An arginine on a loop of dihydrolipoyl dehydrogenase from Verrucomicrobiota was the landmark of this site, touched by both chains of the starting antibody Fv. All structures and outcomes here were computed rather than measured, and each change in binding reflects how a prediction rated that variant's interface.

The target sequence: MGVEKAGVKTDERGFVIVDDYGRTNVGNIYAVGDVTGRMQLAHYATSQGLTVAENACKLTLQRFETVVPSVIFTIPEAASVGLTETMAKAEGRDIQIAKFRFGGLGRAVAAAETMGFVKLITDPGTDQLLGAAVVGPHATELIAELTVAVRAEITAKELAGTIHAHPTFSEAWMEAAHAVHGLCVHAPPKKR

The starting Fv: VH: QVQLQQPGADLVRPGVSVKLSCKASGYPFTDYTMNWVKQRPGQGLEWIGMISPGDGETRLSQKFKDKATLTVDKSSSTAYMQLSSPTSEDSAVYYCAREALIHGYFAYWGQGTLVTVSA VL: DIVLTQSPASLTVSLGQRATISCRASKSVEKNGRNRLEWYQQKPGQPPKLLIYRASFLQSGIPARFSGSGSRTDFTLTINPVEADDVATYYCQQILDAPLTFGGGTKLEIK

Folding the sequences together gives this model.
């Protein structure tokens, strides 16, 4: 795994050294799951990875026109950009949240890579994307689209209306954006 | 709960630099840009500048480049503005104001510090 | 620098009437289809309080009798109906470009 090339410290067994929040010695790099030497079931690693990615999100230089995603190199991968639910709750800020699970996506099913989901956070007034998170296959690549979208102040309506190639994992963003407005094209029926 | 605490007043002799404080609480201090705003008695609002507490990067209005210095102390979650060589024109209320994420409007303001430069 | 010109400087209205405050920018404050213009209310001895963001969107907790309109260079804050609690000075602010700038303010008084 290429974490040493990014300057991340490892222990004598090659596991990434982290604190209780998954923080490494490199400011924007977090680690969870098997790479830390902590035994986790797949669903625990998914939940832990998303929590760590969201906690690592940094918006300090937003006025200086810098939006920086956080990435977690685990299986499944996790990534986040912009405002998180935790930040919004701490401020008492009104937000809308939409999720789309990869299990509802044709490409993910065809590739047998259905663990995880994407999440969008939007401003109810402007419909502007304030933040995004993803846990699952290709999460660290998928977040780049939303990094651009958040920096460019794209709305959920604009994202929902953007044609994505079919079949791709990136379609999850389009589906999540439809869910903000109550239009979900590929969501499975709600089970009883 | 987000709070920005400023001292209510500071009496300053001309030419003696003063350092105004803005203690932040209720949010992750290093994640939000802090702004400083001047208001002379009976006058409007004037932007002084802003600081990113994470890396200390600043931008100042040209008018204040030689008058104000913005710094932070991350360990105490406190932003500072130093006024150099104060004159009677520097007598004003000075506010700190924190930006909202993404949108950048000033959602949270301190109560302001009244600086009086005695002649 | 983007100069914001507010008018009138002072406004006196009767309770229950409509107050209209103008803000004109020296250049467009539009970016990505939205205007980087905010409205603040300031009562004596208090810091400014955000009313409207992005020219026309009401901040959470602000009464619906406050509204904002306009685009690019010409903006309006409307208070309808005016209540006694609205006695204050109102400022527009642009946040498109540094230096961030405020309008000169409009003082609202009740007859």
């Amino acid at each position: 795994m290429g974490v040493e090339k990014a300057g991340v410290k490892t222990d004598e067994r090659g596991f990434v050294i982290v604190d209780d929040y998954g923080r490494t010695n490199v400011g924007n790099i977090y680690a969870v799951g098997d790479v830390t030497g902590r035994m986790q079931l797949a669903h625990y690693a998914t939940s832990q990875g998303l929590t760590v990615a969201e906690n690592a999100c940094k918006l300090t230089l937003q006025r200086f026109e810098t939006v920086v995603p956080s990435v977690i190199f685990t299986i499944p991968e996790a990534a986040s950009v912009g405002l998180t639910e935790t930040m919004a709750k701490a401020e008492g800020r009104d937000i809308q949240i939409a999720k789309f699970r990869f299990g509802g996506l044709g490409r993910a099913v065809a590739a047998a890579e259905t663990m995880g989901f994407v999440k969008l956070i939007t401003d109810p007034g402007t419909d502007q994307l304030l933040g995004a998170a993803v846990v699952g296959p290709h999460a660290t690549e998928l977040i780049a689209e939303l990094t651009v979208a958040v920096r460019a102040e794209i709305t959920a309506k604009e994202l929902a209306g953007t044609i994505h190639a079919h079949p791709t994992f990136s379609e999850a963003w389009m589906e999540a954006a439809h869910a903000v407005h109550g239009l979900c094209v590929h969501a499975p029926p709600k089970k009883r | 709960q987000v709070q920005l605490q400023q001292p209510g007043a500071d009496l300053v002799r001309p030419g003696v630099s003063v350092k105004l404080s803005c203690k932040a609480s209720g949010y992750p201090f290093t994640d939000y840009t802090m702004n400083w705003v001047k208001q002379r008695p009976g006058q409007g609002l004037e932007w002084i500048g802003m600081i990113s507490p994470g890396d200390g990067e600043t931008r100042l209005s040209q008018k204040f480049k030689d008058k104000a210095t913005l710094t932070v102390d991350k360990s105490s979650s406190t932003a500072y503005m130093q006024l150099s060589s104060p004159t009677s024109e520097d007598s004003a209320v000075y506010y700190c104001a924190r930006e909202a994420l993404i949108h950048g409007y000033f959602a949270y303001w301190g109560q302001g510090t009244l600086v009086t430069v005695s002649a | 620098d983007i100069v914001l010109t507010q008018s009138p400087a002072s406004l006196t209205v009767s309770l229950g009437q409509r107050a209209t405050i103008s803000c004109r920018a020296s250049k467009s404050v539009e970016k990505n289809g939205r205007n980087r213009l905010e409205w603040y209310q300031q009562k004596p001895g208090q810091p400014p309080k955000l009313l409207i963001y992005r020219a026309s969107f009401l901040q959470s907790g602000i009464p619906a009798r406050f509204s904002g309109s306009g685009s690019r260079t010409d903006f309006t804050l409307t208070i309808n109906p005016v209540e006694a609690d609205d006695v204050a000075t109102y400022y527009c602010q642009q946040i498109l470009d540094a230096p961030l700038t405020f309008g000169g303010g409009t003082k609202l008084e009740i007859k």

Numbering is sequential along each chain; antibody residues carry VH or VL, and the rest belong to the target. The arginine, R63, formed a salt bridge with VH E99, while its neighbour F64 lay against CDR-H2. CDR-H3 reached L83, M87 and L130, and basic antibody side chains paired with E91 and E153. Each candidate was built on and compared with the parent, the best design up to that point.

The first candidate combined VH A100->L and VH L101->F in CDR-H3 with VL F57->L in CDR-L2, and it underperformed badly in silico. In the parent, VH A100 had grazed R93, VH L101 had nestled against L59, L83 and M87, and VL F57 had covered G125 and T126. The candidate could not be placed reliably on the target, so there were no new contacts to interpret, and no single swap could be blamed.

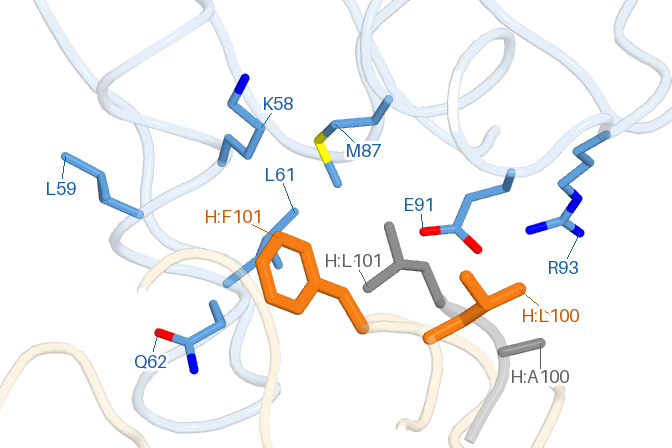
VH L101->F and VH A100->L near L59, M87 and R93, with old side chains gray, new ones orange and target residues blue. These views use one predicted model apiece and draw its polar contacts as dashes; the text goes by what most predictions agree on, which may be fewer bonds.

With VH H103->L in CDR-H3, the modelled interface improved. The histidine had hydrogen-bonded to R93 and Q128 and rested against D123. Leucine gave up those bonds, stayed against D123 and reached L130, suggesting that nonpolar packing was worth more here than the polar contacts. This candidate became the parent.

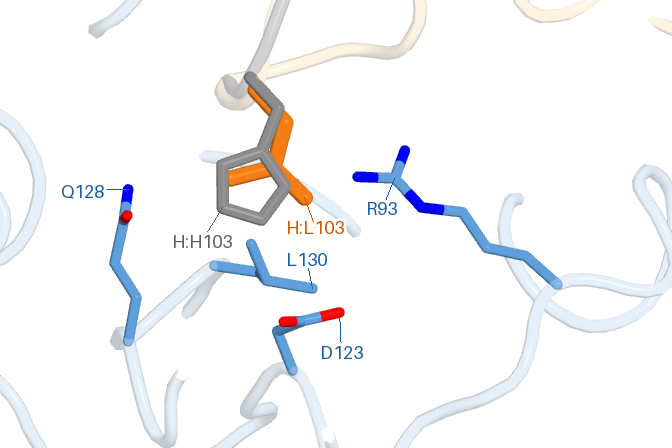
VH H103->L among R93, D123, Q128 and L130, with the old binder superposed on the new pose.

VL I95->T in CDR-L3 underperformed the parent in silico. The isoleucine's backbone had hydrogen-bonded to R63, whereas threonine made no lasting contact with the target. Since threonine has the same backbone, the larger, nonpolar side chain may have helped position the loop.

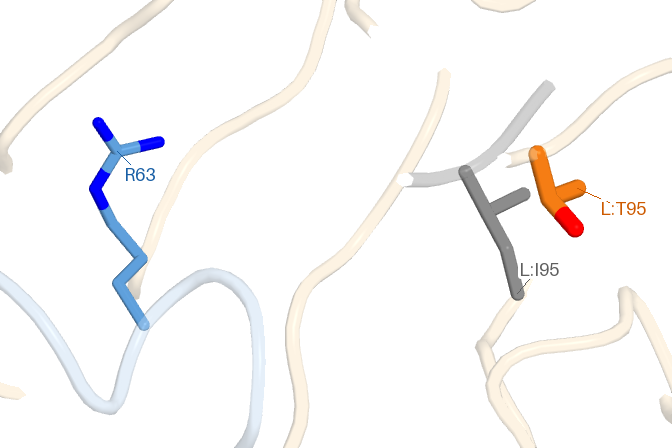
VL I95->T beside R63.

Swapping VL N32->S in CDR-L1 left the modelled interface about the same. Asparagine had leaned on E153, and serine instead hydrogen-bonded to the backbone of A152, while VL R54 picked up T126. It looked like an even trade, and the parent stayed.

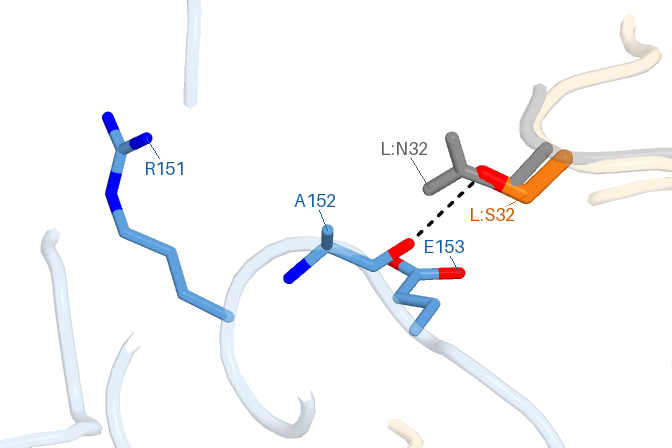
VL N32->S alongside R151, A152 and E153.

A candidate carrying VH R59->E in CDR-H2, VL Y53->W in the framework and VL F57->M in CDR-L2 made the modelled interface deteriorate sharply. The arginine had lain against L61 and F64 and bonded to the Q62 backbone; glutamate only brushed R63. Tryptophan touched D123 and T126 but lacked the tyrosine's hydrogen bond to D123, while methionine still covered G125 and T126. The Fv shifted, losing further packing against R63, F64 and E91. Either lost hydrogen bond might have mattered, but the swaps were not tested separately.

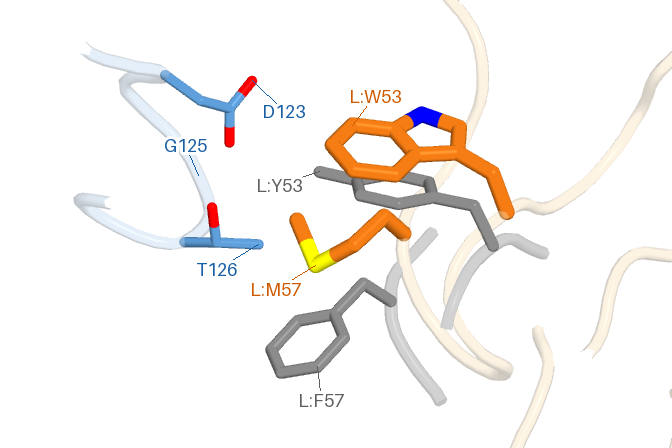
VL Y53->W and VL F57->M near D123, G125 and T126.

VL R34->K in CDR-L1 performed on a par with the parent in silico and was not kept. Lysine preserved the hydrogen bond to the E153 backbone but let go of T126, and VL N32 came away from E153. Neither packing contact appeared to count for much.

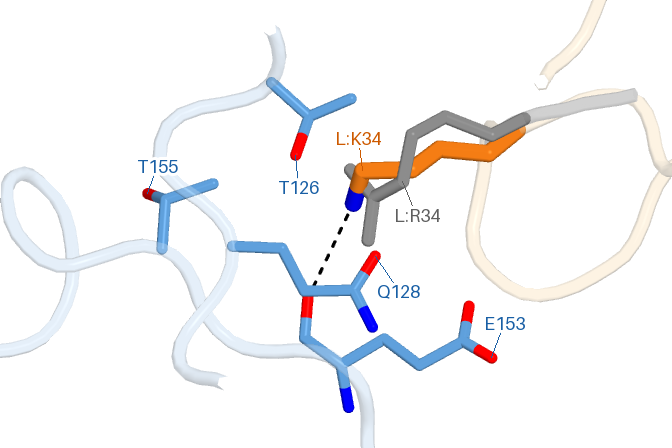
VL R34->K with T126, Q128, E153 and T155.

Reversing a charge in CDR-H2 with VH E57->K made little difference to the modelled interface, so the parent stood. Both side chains lay against F64, which suggested that the ring was using their aliphatic stems, whatever the charge at the tip.

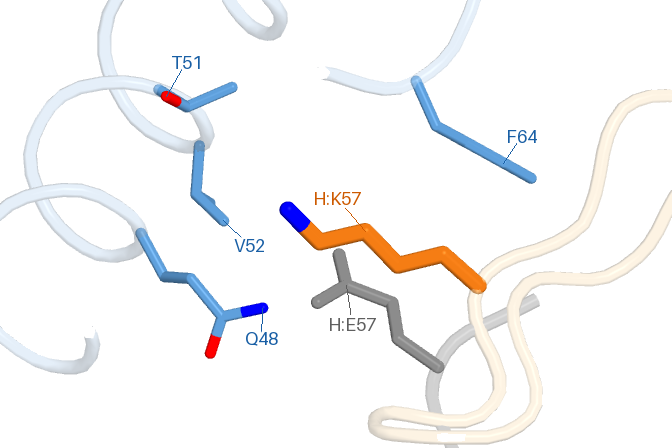
VH E57->K near Q48, T51 and F64.

The candidate with VL A98->K in CDR-L3 came out about level in silico and was not carried forward. Alanine had touched L61; lysine formed a salt bridge with E65, and in the shifted pose VL N32 bonded to E153. Meanwhile R63 lost its contacts with VH M50, VH E99 and VL I95, so gains and losses may have cancelled.

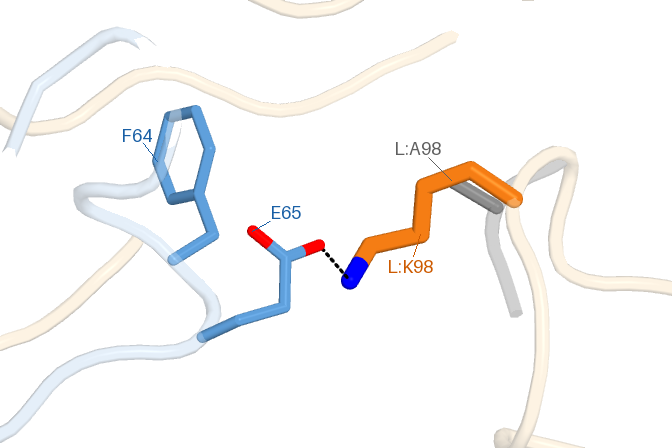
VL A98->K beside F64 and E65, with the old binder overlaid on the new pose.

Back in CDR-H3, VH L103->A underperformed by a wide margin in silico. Where leucine had pressed against D123 and L130, alanine merely skimmed R93. The Fv moved, and R63 lost contact with VH M50, VL I95 and VL L100. Bulk at this position seemed to help seat the whole antibody.

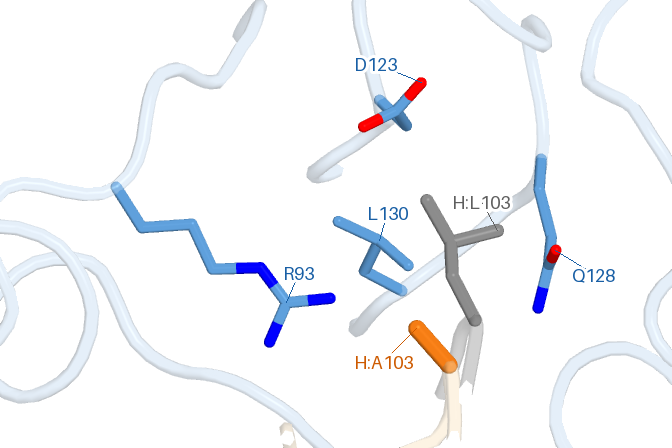
VH L103->A among R93, D123, Q128 and L130.

After VL N32->W in CDR-L1, the modelled interface deteriorated. Tryptophan kept the asparagine's contact with E153, added A152 and bonded to the R151 backbone. The pose changed, however, and despite new polar contacts from VH Y32 and VL R54, VL R34 left T126 and both VL I95 and VL L100 left R63. As serine had been tolerated, the cost probably came from accommodating the large ring.

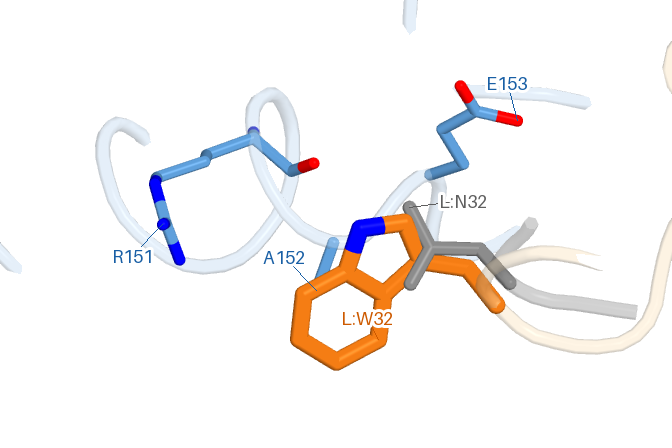
VL N32->W alongside R151, A152 and E153.

VH S52->I, in CDR-H2, underperformed in silico. Serine had sat against F64, but isoleucine found no stable partner. VH E57 also lost F64 and VL I95 lost its bond to R63, although VL R54 gained T126. A branched side chain may have been too bulky so close to the phenylalanine.

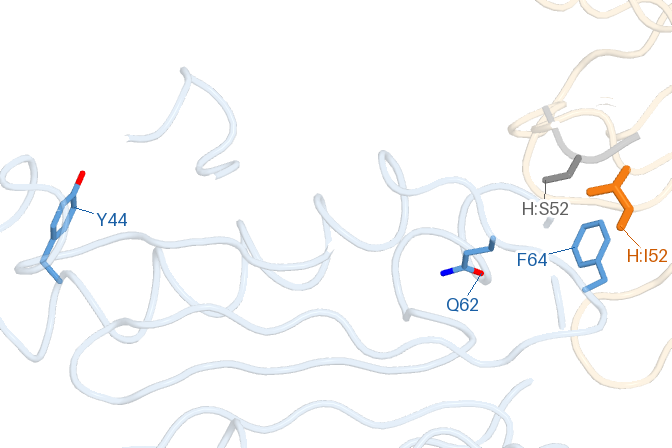
VH S52->I near Y44, Q62 and F64.

The CDR-H3 swap VH L103->N caused the modelled interface to deteriorate. Asparagine exchanged the leucine's packing against D123 and L130 for hydrogen bonds to R93 and Q128, the partners of the original histidine. Elsewhere, VL gained salt bridges to E153 and shed some packing. Because asparagine is close to leucine in shape, the result pointed to a need for nonpolar character as well as size.

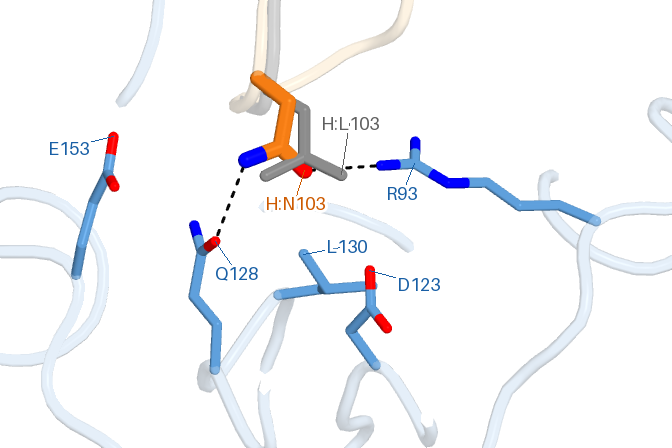
VH L103->N with R93, D123, Q128 and L130.

One residue along, VH G104->E outperformed the parent in silico. Glycine had offered R63 only a backbone hydrogen bond, whereas glutamate lay along the arginine and formed a salt bridge. A further carboxylate near VH E99 plausibly suited this positive charge, and the swap joined VH L103 in the new parent.

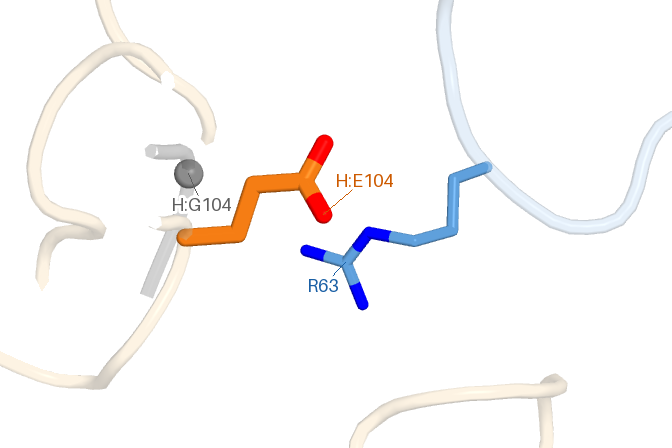
VH G104->E beside R63.

On that background, the reversion VH L103->H underperformed in silico. Histidine lost the leucine's hold on D123 and L130 and, without recovering its original hydrogen bonds, only grazed E65 and E153. In the altered pose VH L101 reached L130 and VH E104 paired with R93, but CDR-H1 lost contacts with M87 and E91. The preference for leucine thus held with glutamate next door.

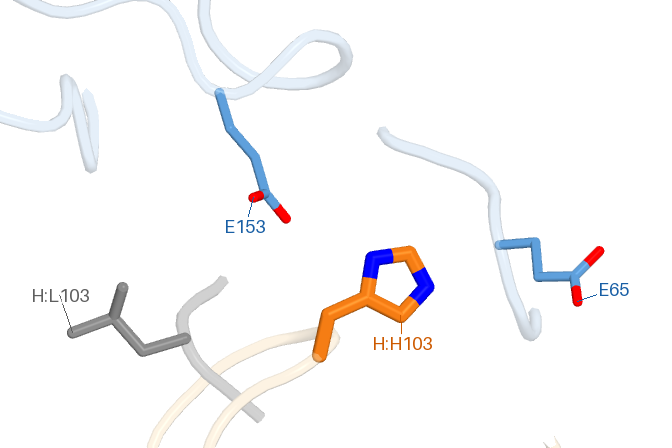
VH L103->H near E65 and E153, with the old binder superposed on the new pose.

With VH D31->Y in CDR-H1, VH D55->E in CDR-H2 and VL A98->L in CDR-L3 together, the modelled interface improved, and all were kept. Tyrosine lay against M87, as aspartate had. VH D55 had hardly reached Q48, while the longer glutamate met Y44. VL A98 had no persistent contact in this parent, but leucine spread across L61, Q62 and R63. Elsewhere VL N32 bonded to E153, VH R59 left L61 and VL L100 left R63. Broader packing was a plausible explanation, though no swap could be credited alone.

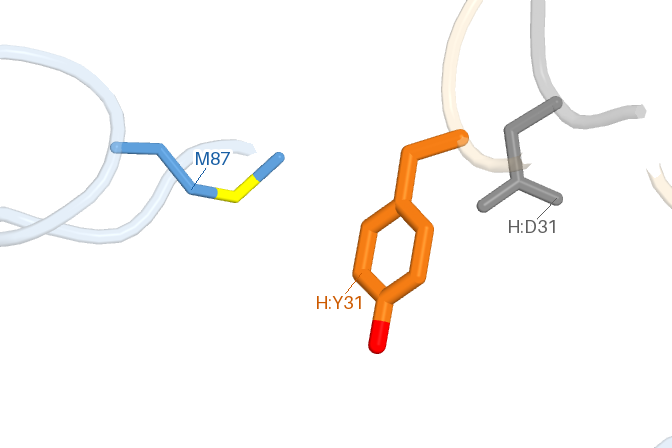
VH D31->Y beside M87.

That candidate was the best overall, carrying VH D31->Y, VH D55->E, VH H103->L, VH G104->E and VL A98->L. It far outperformed the starting Fv in silico, and its interface was predicted with confidence.

The final Fv: VH: QVQLQQPGADLVRPGVSVKLSCKASGYPFTYYTMNWVKQRPGQGLEWIGMISPGEGETRLSQKFKDKATLTVDKSSSTAYMQLSSPTSEDSAVYYCAREALILEYFAYWGQGTLVTVSA VL: DIVLTQSPASLTVSLGQRATISCRASKSVEKNGRNRLEWYQQKPGQPPKLLIYRASFLQSGIPARFSGSGSRTDFTLTINPVEADDVATYYCQQILDLPLTFGGGTKLEIK

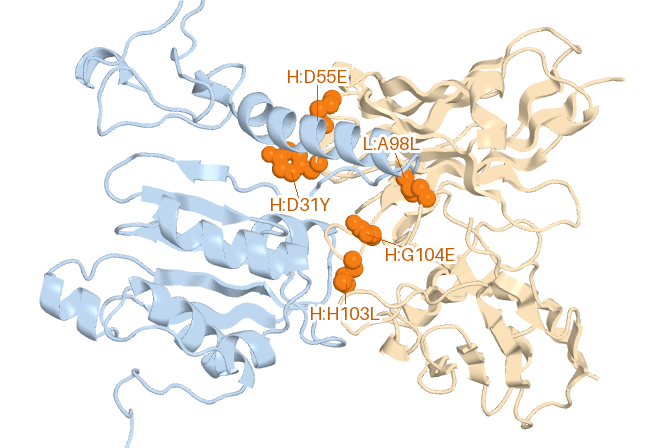
The whole final complex, with the target pale blue, the binder pale orange and side chains that differ from the start as orange spheres.

For this target, the predictions favored a CDR-H3 with a nonpolar tip between acidic residues. VH L101, VH I102 and VH L103 covered L83, M87, L130 and V150, while VH E99 and VH E104 paired with R63. The clearest evidence was for leucine at VH 103, over smaller or polar residues, and for glutamate over glycine at VH 104. Around this core, the best model kept a small residue at VH 52 against F64, tyrosine at VL 53 bonded to D123, and arginines facing E91 (VH R98) and E153 (VL R36 and VL R54). Larger side chains at VH 31, VH 55 and VL 98 were favored as a group. Lysine at VH 57 or VL 34 and serine at VL 32 made little difference. The predictions argued against bulk at VH 52 or VL 32, threonine at VL 95, and both combinations that replaced VL F57, one enlarging VH 100 and VH 101 and the other removing VH R59 and VL Y53.